The site addressed here, on the prevent-host-death protein of an Acidimicrobiaceae bacterium, poses a problem of mixed chemistry. Glutamates and aspartates line its helices and strands, and among them lie small hydrophobic patches and proline-containing loops. A binder must cover the nonpolar surface while accommodating carboxylates that are costly to strip of water.

The target sequence is: MMQYLSYTDTRSHLREVLDTAEAGLPIGIRRHDTLVSLVESGRLREILMDSRRLRRPEAVVEAGGWSVFLPGTPVAADGADLAEAVDEFVAALREYAEDWQARLRFAPNHQQHWPLVQLVSLASDADLAEWTRGSGP

The starting design, a helical minibinder of 66 residues, is: MKKFSKKELRALARRANKEEIELIAEYYEKAGLLPMAKKVKEDLKKTSYYELSKEEVERLKKIIKE

The predicted pose of the binder on its target:
Amino acid sequence: MMQYLSYTDTRSHLREVLDTAEAGLPIGIRRHDTLVSLVESGRLREILMDSRRLRRPEAVVEAGGWSVFLPGTPVAADGADLAEAVDEFVAALREYAEDWQARLRFAPNHQQHWPLVQLVSLASDADLAEWTRGSGP
Amino acid sequence: MKKFSKKELRALARRANKEEIELIAEYYEKAGLLPMAKKVKEDLKKTSYYELSKEEVERLKKIIKE
Repeated sequence: MMQYLSYTDTRSHLREVLDTAEAGLPIGIRRHDTLVSLVESGRLREILMDSRRLRRPEAVVEAGGWSVFLPGTPVAADGADLAEAVDEFVAALREYAEDWQARLRFAPNHQQHWPLVQLVSLASDADLAEWTRGSGP
Repeated sequence: MKKFSKKELRALARRANKEEIELIAEYYEKAGLLPMAKKVKEDLKKTSYYELSKEEVERLKKIIKE
């Protein structure tokens, strides 16, 4: 069973809390009516990249060029060849995540995309490109 | 026949209302990017917090006609 520390207890034992999270052990914080779990960022990124809540990007070629898109999300981009389309798609992921954090998270049809935004925030451009091509984490 | 960068066009698609989305889909169709056109049209039920400017709409219309 997971234990949730108070804000005060967390502050007093911060090193131990961070060590626990880094080790991959369950650790959390209670803030008023909110329970917060701490997860080391690399582990969270790996979980999200392998998550069934995120579909795999798909690529299609047509007369006008390549299109790369993420099914079930509004994120898509195009390029003259696959490499350009992948680079444009990574840029589109960054653009969407930024707009989501600023504005779209308040729209009902965008709220469910928080896992994608988390992944984009945790991953490098290289990680996202590899994820898009299907060869990365 | 390029009037918008790819980044600009994606930004327009995220802000456009239902009527403006049809213009963006037509832009992609004319460019031979049918999967992109299909994708933006599938998002027609989304709620937008803002609209495109009059200048942006007129720019889209001009590009589509060219």

All structures and effects described below are model predictions, and none has been checked by experiment. Each variant is made from, and compared with, the current lead, which at first is the starting design.

## Variant 1: R14E

Arg14, in the binder's first helix, forms salt bridges with the target's Glu95 and Asp99 and lies against Tyr96. With R14E, the design is a far poorer predicted binder, and it cannot be placed reliably on the target. Reversing the charge probably turns attraction to these carboxylates into repulsion.

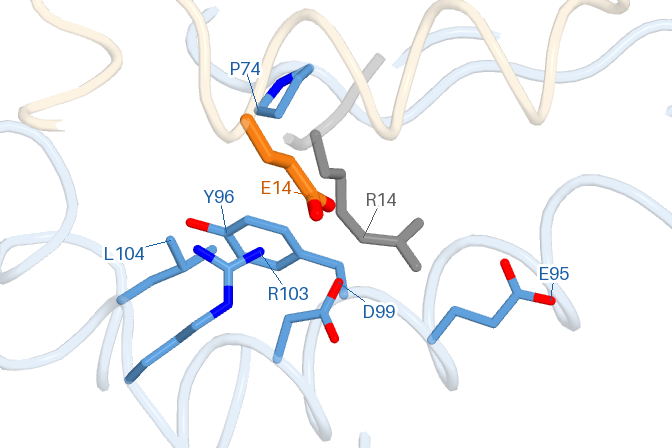
R14E near target Glu95, Tyr96 and Asp99, with the old side chain in gray, the new one in orange and target residues in blue. Each close-up shows one of several predicted models, with close polar atoms joined by dashes; the text counts only contacts that most of the models share.

## Variant 2: R10Q

One helical turn earlier, the binder's Arg10 pairs with target Glu88 and Glu95 and rests on Ala77 and Ala92. R10Q yields a much poorer predicted binder with an uncertain binding mode. Glutamine can donate hydrogen bonds, but presumably lacks the charge and reach to link the glutamates.

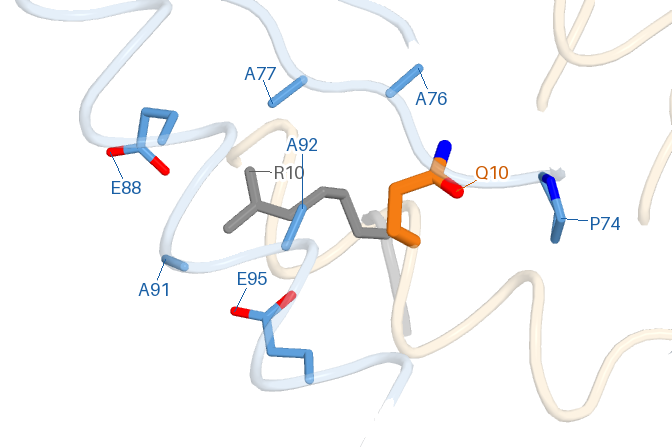
R10Q, laid onto the earlier design's pose, near target Glu88, Ala92 and Glu95.

## Variant 3: K39E

Lys39, in the binder's third helix, hydrogen-bonds to the backbone of target Leu70 and Thr73 and touches Pro74. The K39E variant is an essentially unchanged predicted binder and is not carried forward. The glutamate lies against target Phe69. Meanwhile, binder Tyr49 trades its hydrogen bond to target Phe106 for contact with Pro108, and binder Tyr50 reaches target Leu104. These gains may offset the losses, and the lysine had no salt bridge to forfeit.

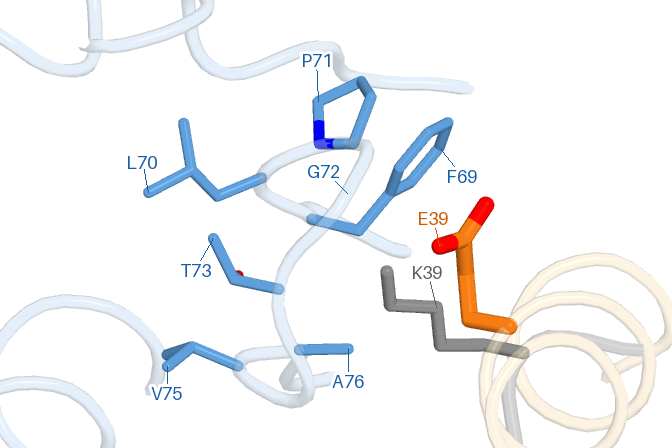
K39E beside target Phe69, Leu70 and Thr73.

## Variant 4: R10S and Y49M

R10S removes the binder arginine that spans target Glu88 and Glu95, while Y49M replaces a loop tyrosine that packs against target Phe106 and Ala107 and hydrogen-bonds to their backbone. The result is a poorer predicted binder without a dependable docked structure. Serine cannot form the salt bridges and methionine lacks the hydroxyl, so either mutation could contribute.

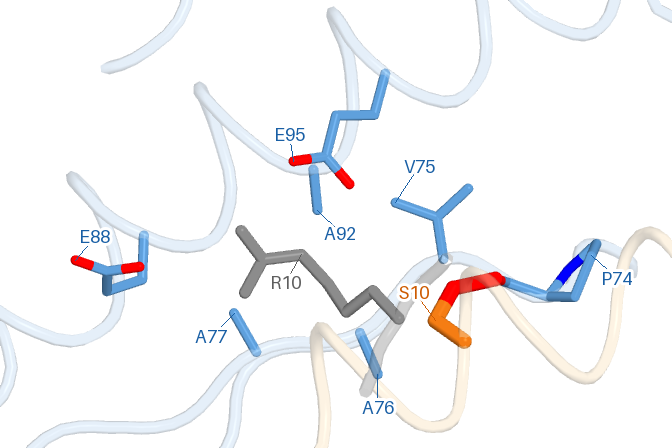
R10S near target Glu88, Ala92 and Glu95.

## Variant 5: R14Q

R14Q puts a neutral amide in place of the binder arginine paired with target Glu95 and Asp99. This variant is a poorer predicted binder, by less than R14E, and its placement is unresolved. Together, the two mutations suggest that losing the positive charge is costly and that introducing a negative one adds a further penalty.

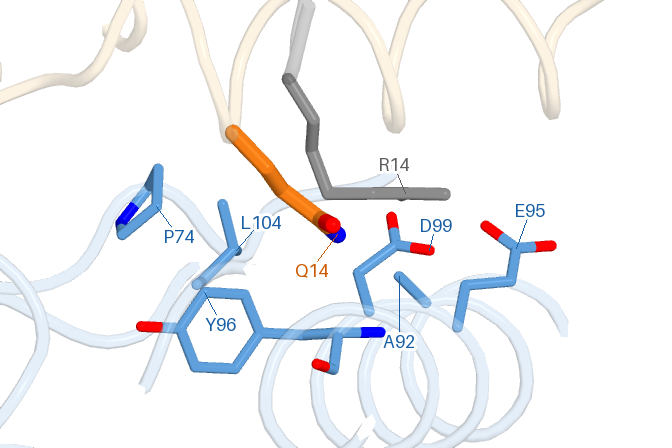
R14Q near target Glu95, Tyr96 and Asp99.

## Variant 6: R10V

R10V substitutes a small hydrophobic residue for the binder arginine that lies across target Ala77 and Ala92 and engages Glu88 and Glu95. A far poorer predicted binder results, with no well-defined complex. Valine might suit the alanines, but it offers the glutamates nothing, and its branching is unfavorable in a helix.

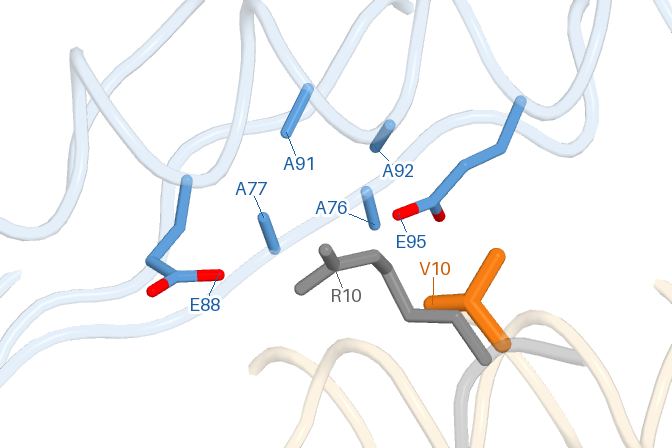
R10V, laid onto the earlier design's pose, near target Ala77, Glu88, Ala92 and Glu95.

## Variant 7: Y50K

Tyr50, in a binder loop, rests against the target's Arg103. Y50K makes the design a poorer predicted binder and leaves its position on the target in doubt. An aromatic ring can lie favorably along an arginine, whereas lysine probably gives up that packing and brings like charges together.

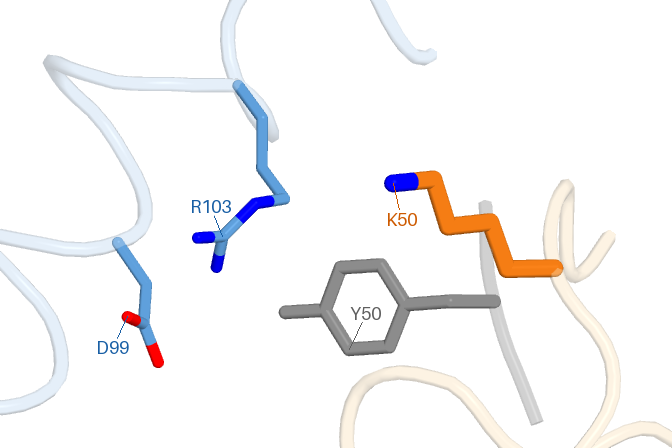
Y50K near target Asp99 and Arg103.

## Variant 8: Y28M

Tyr28, in the binder's second helix, only grazes target Asp78. The Y28M variant is a much poorer predicted binder, for which no trustworthy arrangement emerges. So slight a contact does not explain the loss. The ring may instead help hold the binder's own helices in position.

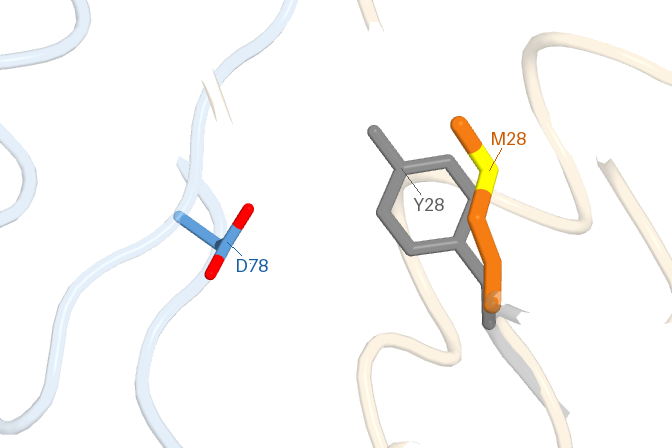
Y28M, laid onto the earlier design's pose, near target Asp78.

## Variant 9: A13L and R15Y

A13L and R15Y alter neighboring positions in the binder's first helix, neither of which has a persistent contact with the target. The double mutant is a better predicted binder and becomes the current lead.

Tyr15 hydrogen-bonds to target Asp99 and packs against it and Leu104, while Leu13 brushes target Pro74 and Ala76. Binder Lys6 gains a salt bridge to target Glu84 and a hydrogen bond to the Asp78 backbone, and binder Arg14 reaches target Pro74. Contacts from binder Arg10, Gly32 and Leu33 to target Ala77, Gly64 and Gly65, respectively, are lost. Tyrosine plausibly suits a spot where a carboxylate adjoins a hydrophobic side chain, but the gain cannot be assigned to either mutation alone.

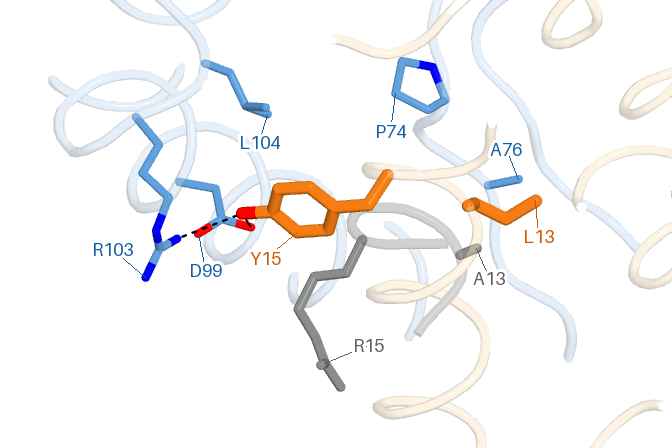
A13L and R15Y near target Pro74, Ala76, Asp99 and Leu104.

## Variant 10: R10M and Y50L

In the current lead, binder Arg10 still bridges target Glu88 and Glu95, and binder Tyr50 packs against target Arg103 and Leu104 while hydrogen-bonding to the Arg103 backbone. Combining R10M with Y50L gives a far poorer predicted binder of uncertain orientation. Both replacements keep nonpolar bulk but discard polar interactions, a likely cause that cannot be apportioned between them.

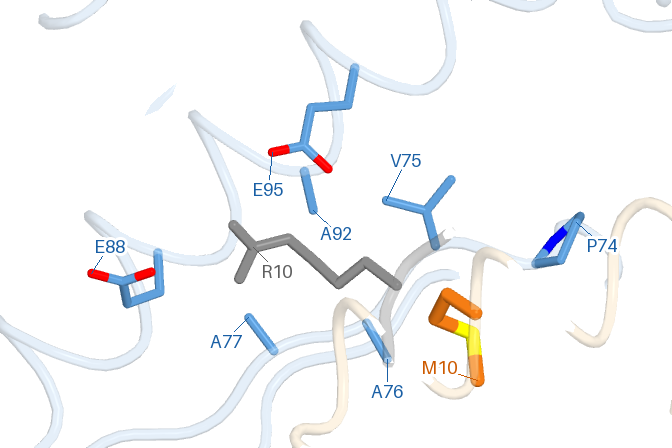
R10M near target Glu88, Ala92 and Glu95.

## Variant 11: S48E

Ser48, in a binder loop, makes only glancing contact with target Asn109. The variant carrying S48E is a poorer predicted binder. The glutamate touches Asn109 just as lightly, and binder Leu33 gains contact with target Asp78, so the contacts offer no clear explanation. Added negative charge near an acidic target is one possibility.

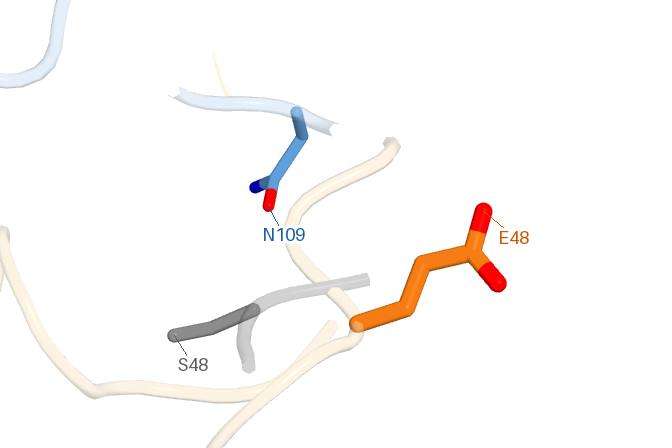
S48E beside target Asn109.

## Variant 12: L13K

L13K places a charge on the binder's first helix where leucine skims target Pro74 and Ala76. It produces a poorer predicted binder, although lysine keeps the same marginal contacts. These target residues are nonpolar and offer an ammonium group no countercharge, which may be why leucine is preferred.

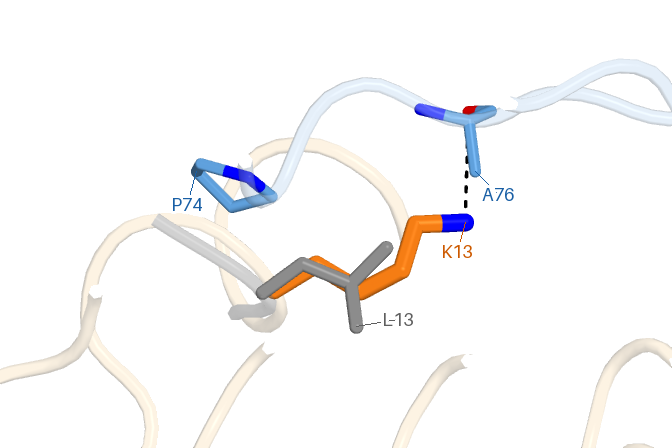
L13K beside target Pro74 and Ala76.

## Variant 13: K6F

Binder Lys6 forms salt bridges with target Asp78 and Glu84, hydrogen-bonds to the Asp78 backbone and lies against Glu88. After K6F, the design is a far poorer predicted binder, with no reliable fit to the target. A phenyl ring can replace none of the polar interactions and would probably screen the carboxylates from water.

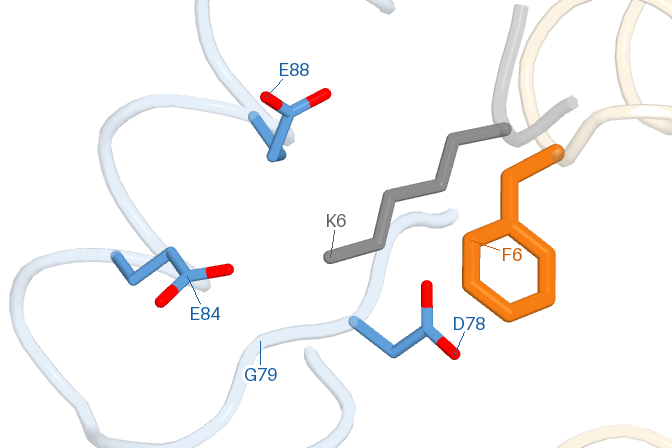
K6F near target Asp78, Glu84 and Glu88.

## Variant 14: R10W

R10W introduces a large aromatic residue where the binder's arginine covers target Ala92 and links Glu88 with Glu95. This is a much poorer predicted binder, and its docking is indeterminate. Size and an indole hydrogen-bond donor appear to be no substitute for a flexible, positively charged side chain.

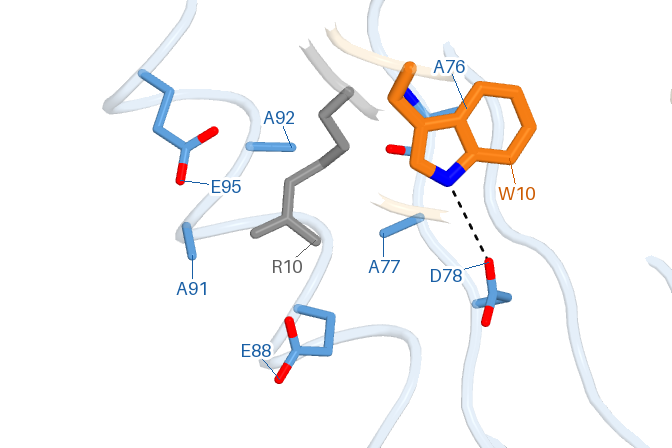
R10W near target Glu88, Ala92 and Glu95.

## Variant 15: R10H and L13M

R10H replaces the binder arginine between target Glu88 and Glu95, and L13M changes the leucine lightly touching target Pro74 and Ala76. Together they make a far poorer predicted binder whose complex remains ill-defined. Histidine is shorter than arginine and mostly uncharged at neutral pH. Its inability to preserve the salt bridges would fit the other mutations at position 10, although a contribution from L13M cannot be excluded.

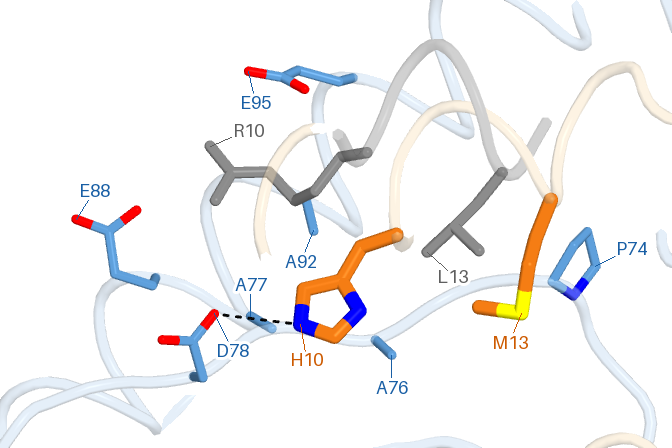
R10H and L13M near target Pro74, Ala76, Glu88 and Glu95.

## Variant 16: P35D

Pro35, early in the binder's third helix, sits against Val60 and Glu62 on a target strand. P35D leads to a poorer predicted binder. The new residue's backbone hydrogen-bonds to Glu62, but its carboxylate comes close to that of the same glutamate. Repulsion and the loss of packing against Val60 probably outweigh the new bond.

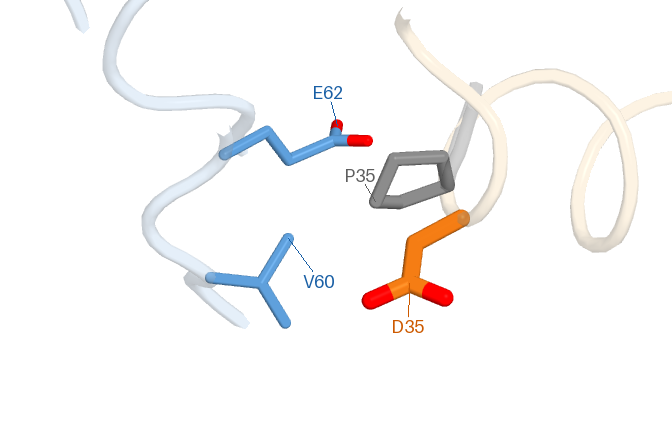
P35D beside target Val60 and Glu62.

## Variant 17: E51S

Glu51 lies in a binder loop and has no lasting contact with the target. With E51S, the design is a better predicted binder and takes over as the current lead. Serine makes no lasting contact either, so direct interactions do not account for the gain. Reduced negative charge or a change in the loop's conformational preferences could be responsible.

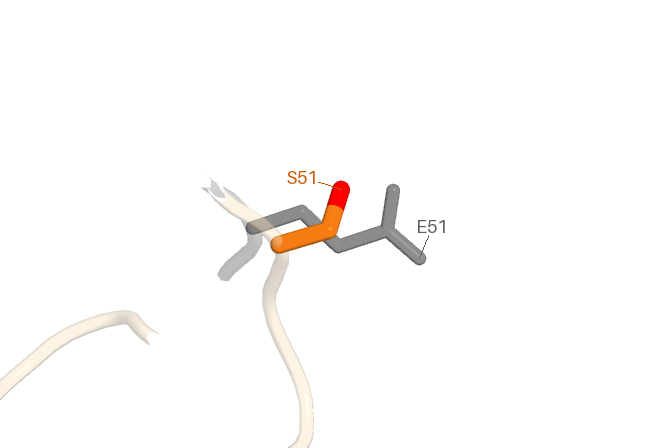
E51S, with no target residue close enough to be drawn.

## Variant 18: D43N

In the current lead, Asp43 of the binder's third helix hydrogen-bonds to the backbone of target Gly72. The D43N variant is a better predicted binder, and this mutation is also retained. Asparagine lightly touches the target stretch from Phe69 to Thr73, while binder Met36 gains a backbone hydrogen bond to target Glu62 and contact with Ala77. A neutral amide of nearly the same size may sit more easily beside the loop's carbonyl groups, letting the helix settle against the target.

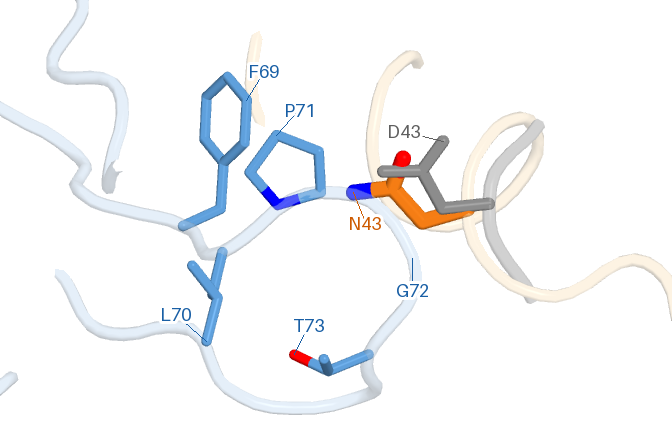
D43N beside the target stretch from Phe69 to Thr73.

## Variant 19: N43M

N43M puts a longer, nonpolar side chain where the binder's asparagine skirts target residues Phe69 to Thr73. The outcome is a far poorer predicted binder. Methionine packs against target Pro74, and binder Thr47 gains a backbone hydrogen bond to target Asn109. However, binder Arg14 loses contact with Pro74, and the backbones of binder Leu34 and Met36 lose their hydrogen bonds to target Glu62. The larger residue seems to buy local packing by displacing other parts of the interface.

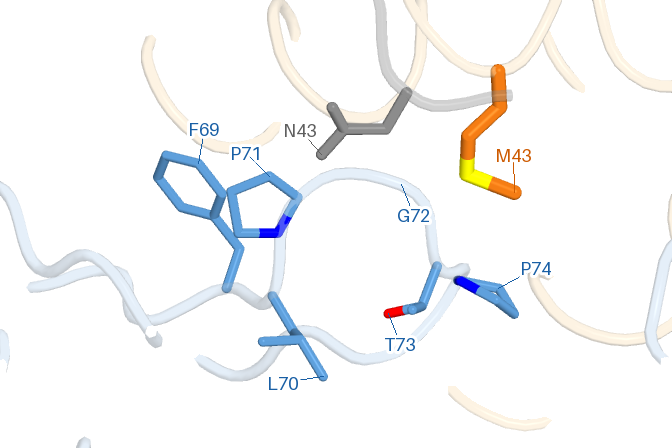
N43M beside target residues Phe69 to Pro74.

## What the target asks of a binder

The best design overall is variant 18, which carries A13L, R15Y, D43N and E51S. It is a far better predicted binder than the starting design, and its interface is modelled with confidence.

Its sequence is: MKKFSKKELRALLRYANKEEIELIAEYYEKAGLLPMAKKVKENLKKTSYYSLSKEEVERLKKIIKE

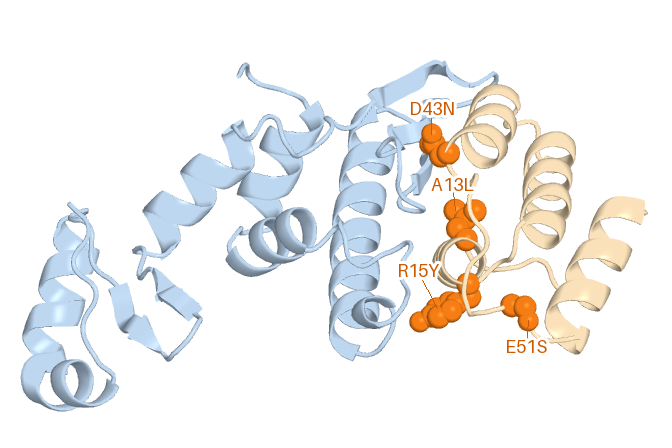
The final complex, with the target in pale blue, the binder in pale orange and side chains that differ from the start as orange spheres.

Above all, the predictions favor long, positively charged side chains along the binder's first helix: Lys6 for target Asp78 and Glu84, Arg10 for Glu88 and Glu95, and Arg14 for Glu95 and Asp99. Every variant that replaces one of them is a poorer predicted binder. Positive charge is not favored everywhere, however, since leucine is preferred to lysine at binder position 13 and position 39 tolerates charge reversal.

Around this charged core, the models favor tyrosine at binder position 50, against target Arg103 and Leu104, and at position 28, perhaps for structural reasons. Binder Tyr15, introduced together with Leu13, adds packing and a hydrogen bond at target Asp99. On the target's strands, binder Pro35 and Met36 supply nonpolar contact, while the backbones of Leu34 and Met36 engage target Glu62.

Binder position 43 does best with a small, neutral, polar residue, and serine is preferred to glutamate at positions 48 and 51. The predictions argue against acidic side chains facing the target's carboxylates, against hydrophobic replacements for the first helix's salt bridges, and against extra bulk beside the target loop around Gly72.